# Mutating a minibinder against a DUF2750 protein

The target is a DUF2750 domain-containing protein, possibly represented here by just one domain.

Target sequence: MSQSGAEAAAFFRDVSQNSAVWLVRDDDGSPTHLSADGTRSLPFWSTSSRAQRAAKIWGHGLRIDSMALDTWCDHVLPDAARDGLVIGINWSGPRLVGWSFTPDEVVNRLAAARTVT

The binder is a helical minibinder of 92 residues.

Starting sequence: SYVLYVIREILEKVVFTAGSEEDLREGLRRVLIYFIREVREVMRRQGASEELRGILSDLEELLKEVEKADSEYLRDIANYLYYQIREVARLQ

In silico complex, binder last:
Amino acid sequence: MSQSGAEAAAFFRDVSQNSAVWLVRDDDGSPTHLSADGTRSLPFWSTSSRAQRAAKIWGHGLRIDSMALDTWCDHVLPDAARDGLVIGINWSGPRLVGWSFTPDEVVNRLAAARTVT
Amino acid sequence: SYVLYVIREILEKVVFTAGSEEDLREGLRRVLIYFIREVREVMRRQGASEELRGILSDLEELLKEVEKADSEYLRDIANYLYYQIREVARLQ
């Protein structure tokens, strides 16, 4: 049960159970985080309440949105891989930081979560 | 680094063994107190960089937040703590 992935476990369990992925956006798109090494993270959340909390922290004018898990896997993950983006998962805290994974790592962890359920 | 390892082990035990929301809250409160103490000690030993000050400020805010967090947010706080323990270890 307690794998080194415990820090991310809720995301993969929730999206597998709910078949949905949540994000925060405005009319121009979603905020990203650019780390010091030049890696850009695109964050997602596994529940609407998590995304709502993030939208409030990031500020006025952002709203939540969602998509089907299969749409996310079929389109968002391959596009992120092509663009050299990594995936932030369930970021939290006052400055909204947290774990990020490559799209390939996300696919692997999601496959593992589906076989355990 | 040894202290950070111990704090991470305590966090894992709290998350694995908590039988209720209140058990998780109490365990995370305790981890936050230990981690804040260690971040302050790291700052004393090697200087209070802007990054360390930011981490400390976040932890102090979360110590207040843990008292009113629901079960979902408590789990998010736990995941955040795993991340930040790694970041403080990286800064040593």

The site on the target combines helices bearing R13, R50 and R53, an N-terminal loop around E7, and a loop containing P94, R95, V97 and W99. The binder meets it mainly through helices 3 and 4. All structures and binding effects here are computed, not measured. Each design is made from, and compared with, the best so far, called the working design.

## 1. Y73->E

Binder Y73, on helix 4, rests against target R53. With glutamate in its place, computed binding goes down. The variant has no reliable pose to explain why, but an opposite charge near an arginine evidently does not guarantee a gain.

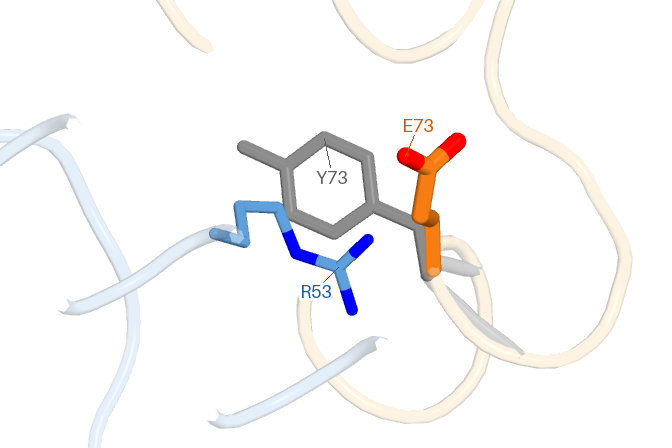
Y73->E overlaid on the earlier pose near target R53, with the old side chain gray, the new one orange and the target's residues blue. Each close-up shows one of several predicted models, with close polar atoms joined by dashes; the discussion ignores those that don't recur across predictions.

## 2. E61->R

On helix 3, binder E61 lies against target P94. The arginine variant is predicted to bind more weakly. Its placement is uncertain, though a positive charge may be unwelcome so near target R95.

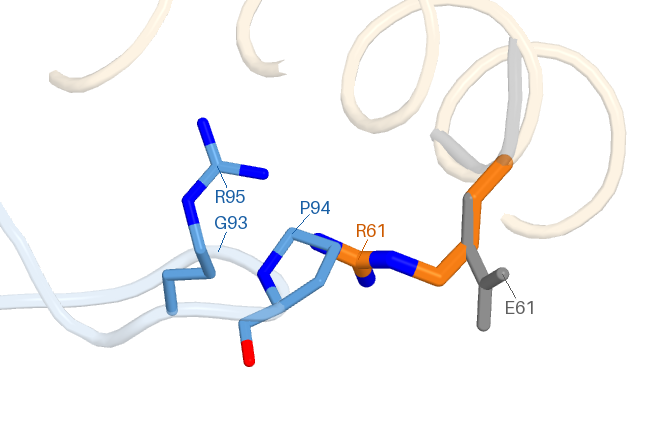
E61->R overlaid on the earlier pose, with target G93, P94 and R95.

## 3. Y73->W/N79->R/R86->E

These helix 4 residues of the binder touch target R53, E7 and W99, respectively. The combination ranks worse, so the start remains the working design. No dependable pose emerges, and the loss cannot be assigned to any single mutation.

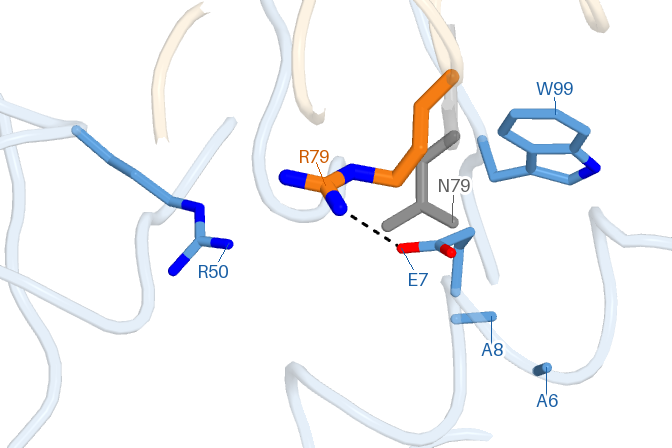
N79->R with target A6, E7, A8, R50 and W99.

## 4. R86->A

Binder R86 lays its long, charged side chain against target W99. Shortening it to alanine brings a large predicted gain, and the mutation is carried forward.

A86 only grazes W99, and binder Y80 loses its contact with target S92, so added contacts do not explain the gain. Perhaps arginine crowds the tryptophan or is costly to shield from water there.

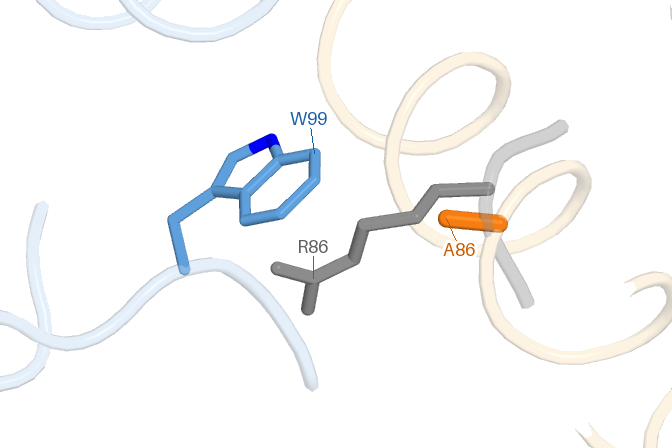
R86->A beside target W99.

## 5. D58->G

Binder D58, on helix 3, sits against target P94 and R95 and forms a salt bridge with the latter. Computed binding drops sharply with glycine. The pose is unresolved, but glycine cannot supply the salt bridge, and its flexibility may also loosen the helix.

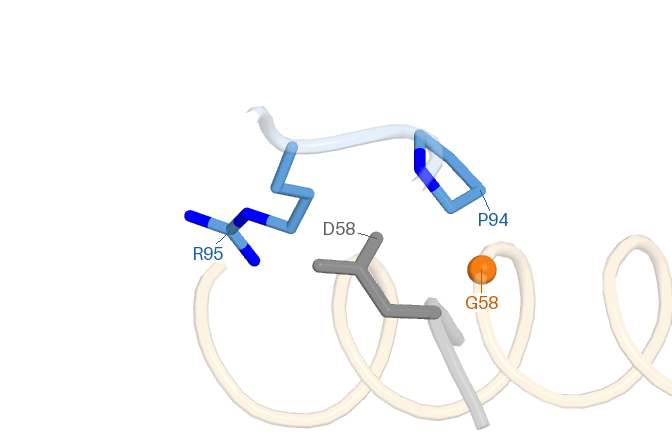
D58->G with target P94 and R95.

## 6. E12->M

Binder E12, on helix 1, has no lasting contact with the target. The methionine design ranks far worse. It yields no trustworthy pose, and the contacts offer no explanation.

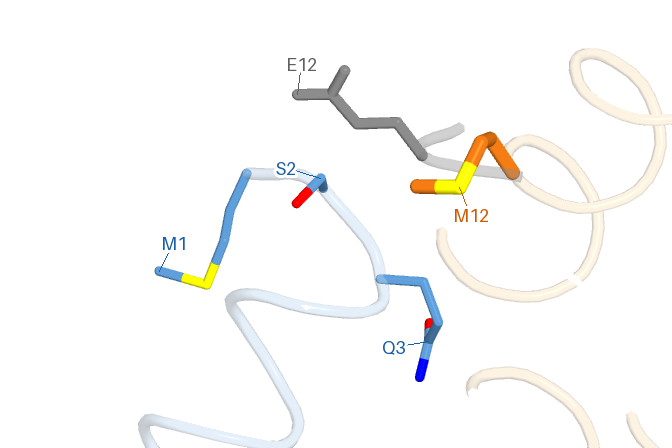
E12->M with target M1, S2 and Q3.

## 7. R75->E

Binder R75, on helix 4, just brushes target E7. With its charge reversed, the binder is predicted to bind more tightly, and E75 joins A86 in the working design.

E75 rests on target A10 and forms salt bridges with target R13 and R50, while binder R8 gains one with target E7. The likely reason is that an acid complements the neighboring arginines, which the old side chain would repel.

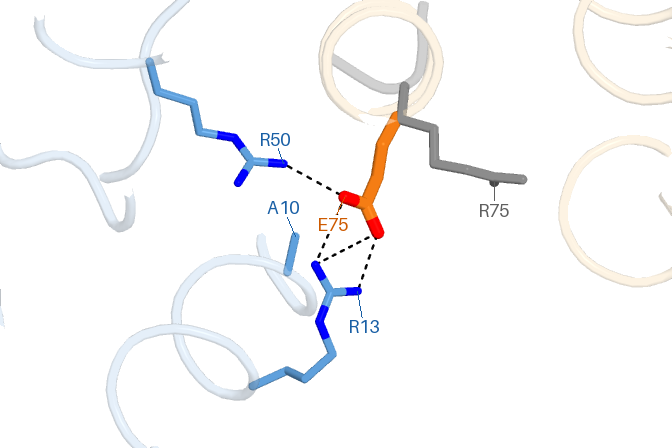
R75->E with target A10, R13 and R50.

## 8. Y73->R

This mutation replaces the binder tyrosine lying against target R53 with an arginine. Predicted binding is much weaker. No clear pose is available, but repulsion between the two arginines is a plausible cause.

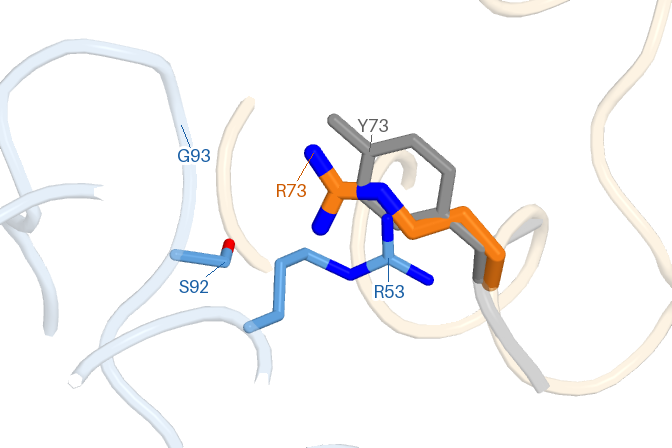
Y73->R overlaid on the earlier pose, with target R53, S92 and G93.

## 9. D58->T

Binder D58, which touches target P94 and pairs with R95, becomes a neutral residue of similar size. The result is a large predicted loss.

T58 still meets P94 but no longer engages R95, and binder Y80 loses contact with target G93. Since glycine and threonine both fare badly, the salt bridge is probably what matters here.

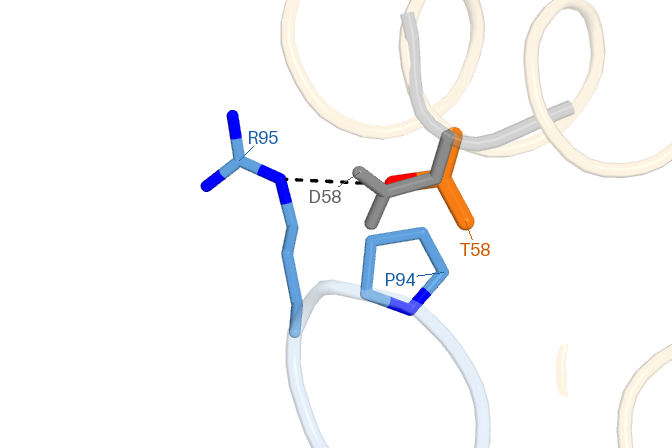
D58->T with target P94 and R95.

## 10. Y80->R

In the working design, Y80 on helix 4 lies against target G93 and V97. Arginine here ranks far worse. Its position cannot be assigned with confidence, but this uncharged patch of loop probably suits a flat ring better than a flexible, charged chain.

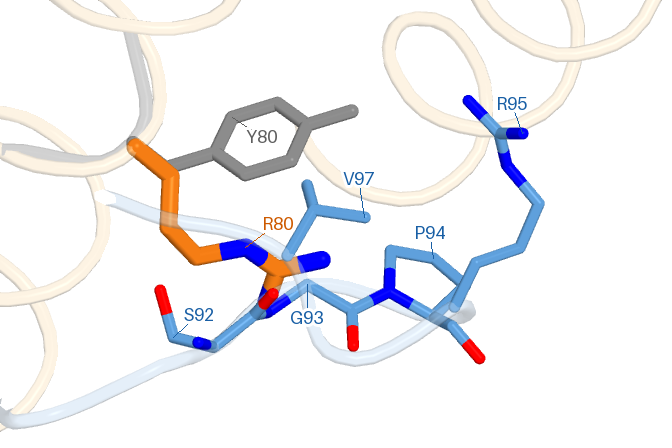
Y80->R overlaid on the earlier pose, with target S92, G93, P94, R95 and V97.

## 11. E12->H

Histidine replaces binder E12, which has no regular partner on the target. Computed binding is about the same, and the working design keeps glutamate. H12 makes only glancing contact with target M1, apparently too little to matter.

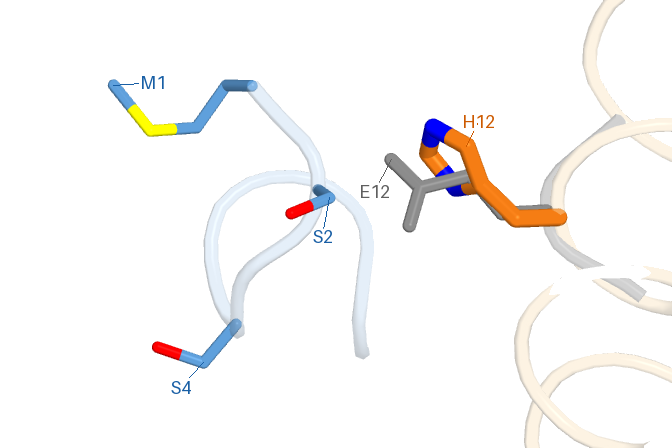
E12->H with target M1, S2 and S4.

## 12. E12->I

The same binder glutamate, without a steady target contact, now becomes isoleucine. Computed binding goes down.

I12 also finds no stable partner. Elsewhere, binder D76 regains a salt bridge to target R53 seen in the start, but binder R8 and Y82 both lose hold of target E7. With methionine and isoleucine unfavorable and histidine tolerated, position 12 may prefer a polar residue for indirect reasons.

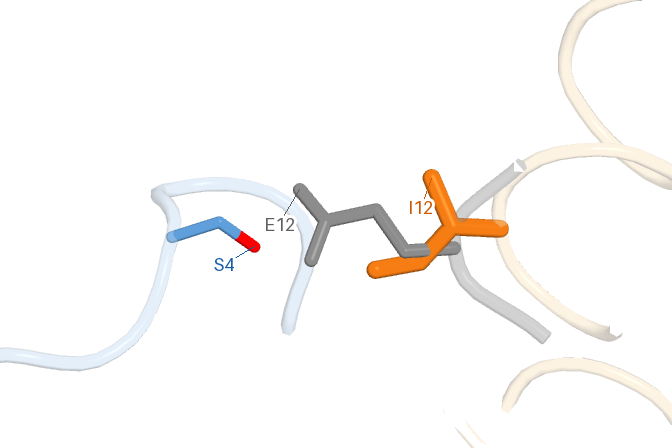
E12->I with target S4.

## 13. E61->I

Binder E61, next to target P94, exchanges its acid for a branched hydrocarbon. Predicted binding hardly changes, so E61 stays. Isoleucine touches P94 too, which suggests that this contact needs no negative charge, even though the positive arginine is disfavored.

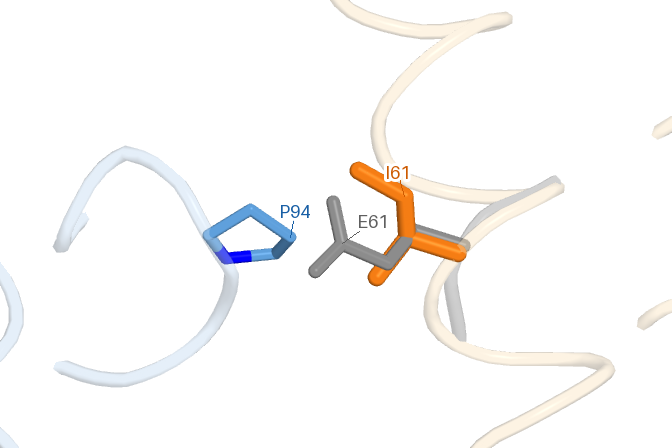
E61->I beside target P94.

## 14. Y83->H

Binder Y83, on helix 4, spans target V97, G98 and W99. The histidine design ranks about level with the working design and is not carried forward.

H83 keeps contact with G98 and W99 and hydrogen-bonds to the G98 backbone, while binder Q84 takes over the contact with V97. These additions may offset the smaller ring.

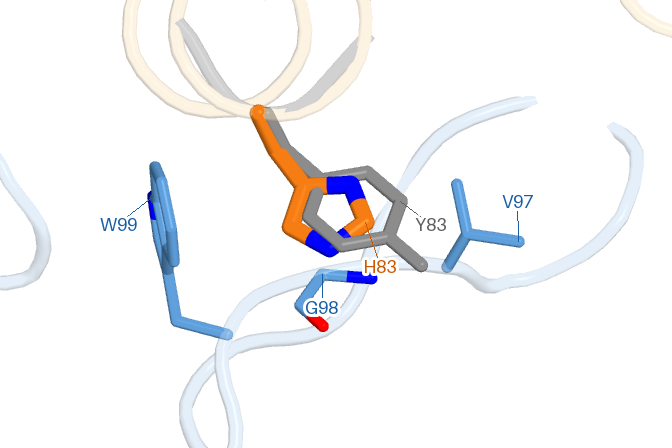
Y83->H with target V97, G98 and W99.

## 15. Y5->E/G54->K/Y73->E

Binder Y5, on helix 1, has no consistent target contact; G54, on helix 3, scarcely reaches target R95; and Y73 lies against target R53. Together the mutations give a predicted gain, and all three enter the working design.

E5 still has no steady partner, K54 lies along R95, and E73 keeps the contact with R53. Binder E72 and D76 recover salt bridges to R53, while binder Y82 loses target E7.

Lysine may steady the helix better than glycine, and the acids may be better arranged around R53. However, Y73->E alone ranks worse in the starting design, so the difference could come from its companion mutations or from the changed background. None can be credited individually.

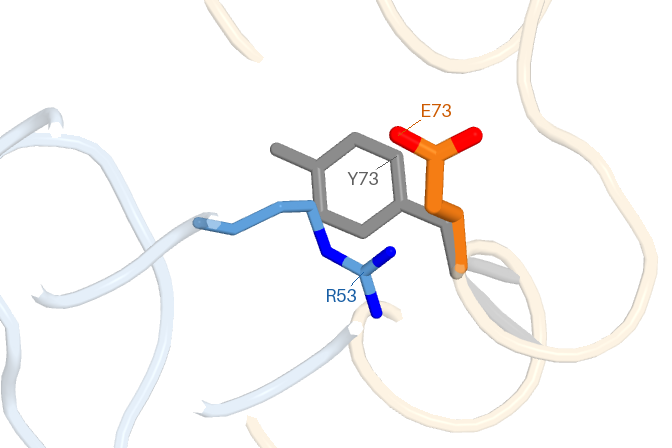
Y73->E beside target R53.

## 16. Y82->I

Binder Y82, on helix 4, now touches target A6. With isoleucine, computed binding is essentially unchanged, and tyrosine is retained. I82 meets target W99 instead, probably trading one nonpolar contact for another of similar worth.

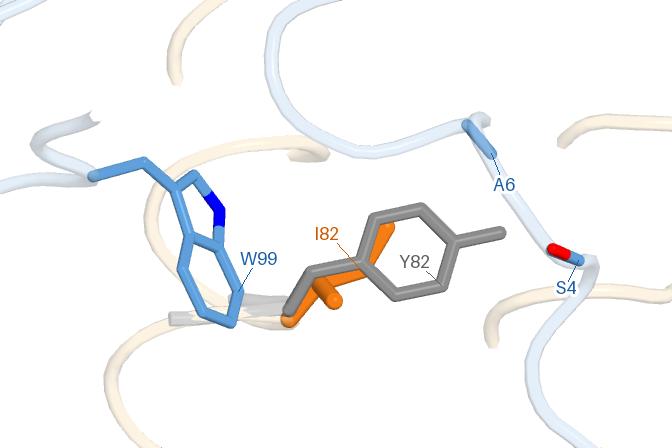
Y82->I with target S4, A6 and W99.

## The final design and what the target wants

The best overall is design 15, which carries Y5->E/G54->K/Y73->E/R75->E/R86->A. It ranks far better than the start, and its interface is predicted with confidence.

Final sequence: SYVLEVIREILEKVVFTAGSEEDLREGLRRVLIYFIREVREVMRRQGASEELRKILSDLEELLKEVEKADSEELEDIANYLYYQIAEVARLQ

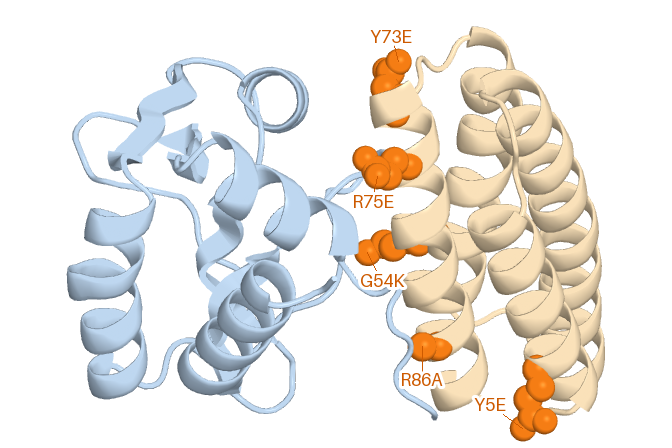
The final complex, with the target pale blue, the binder pale orange and the side chains that differ from the start as orange spheres.

The predictions favor acidic side chains facing the target's arginines. On binder helix 4, E72 and D76 pair with target R50 and R53, and E75 pairs with R13 and R50. On helix 3, E51 and D58 pair with target R95. Single mutations support D58 and E75; the others rest on modelled contacts alone, as do the hydrogen bonds from binder E72 to target T47 and S49 and from binder N79 to the backbone of target A8.

Along the target loop from G93 to W99, the predictions favor tyrosine at binder position 80, a ring such as tyrosine or histidine at 83, and a small residue at 86. Binder positions 61 and 82 tolerate isoleucine without gaining from it.

They disfavor arginine at binder positions 61, 73, 75, 80 and 86, removal of the acid at 58, and hydrophobic replacements at 12, even though that position makes almost no contact with the target.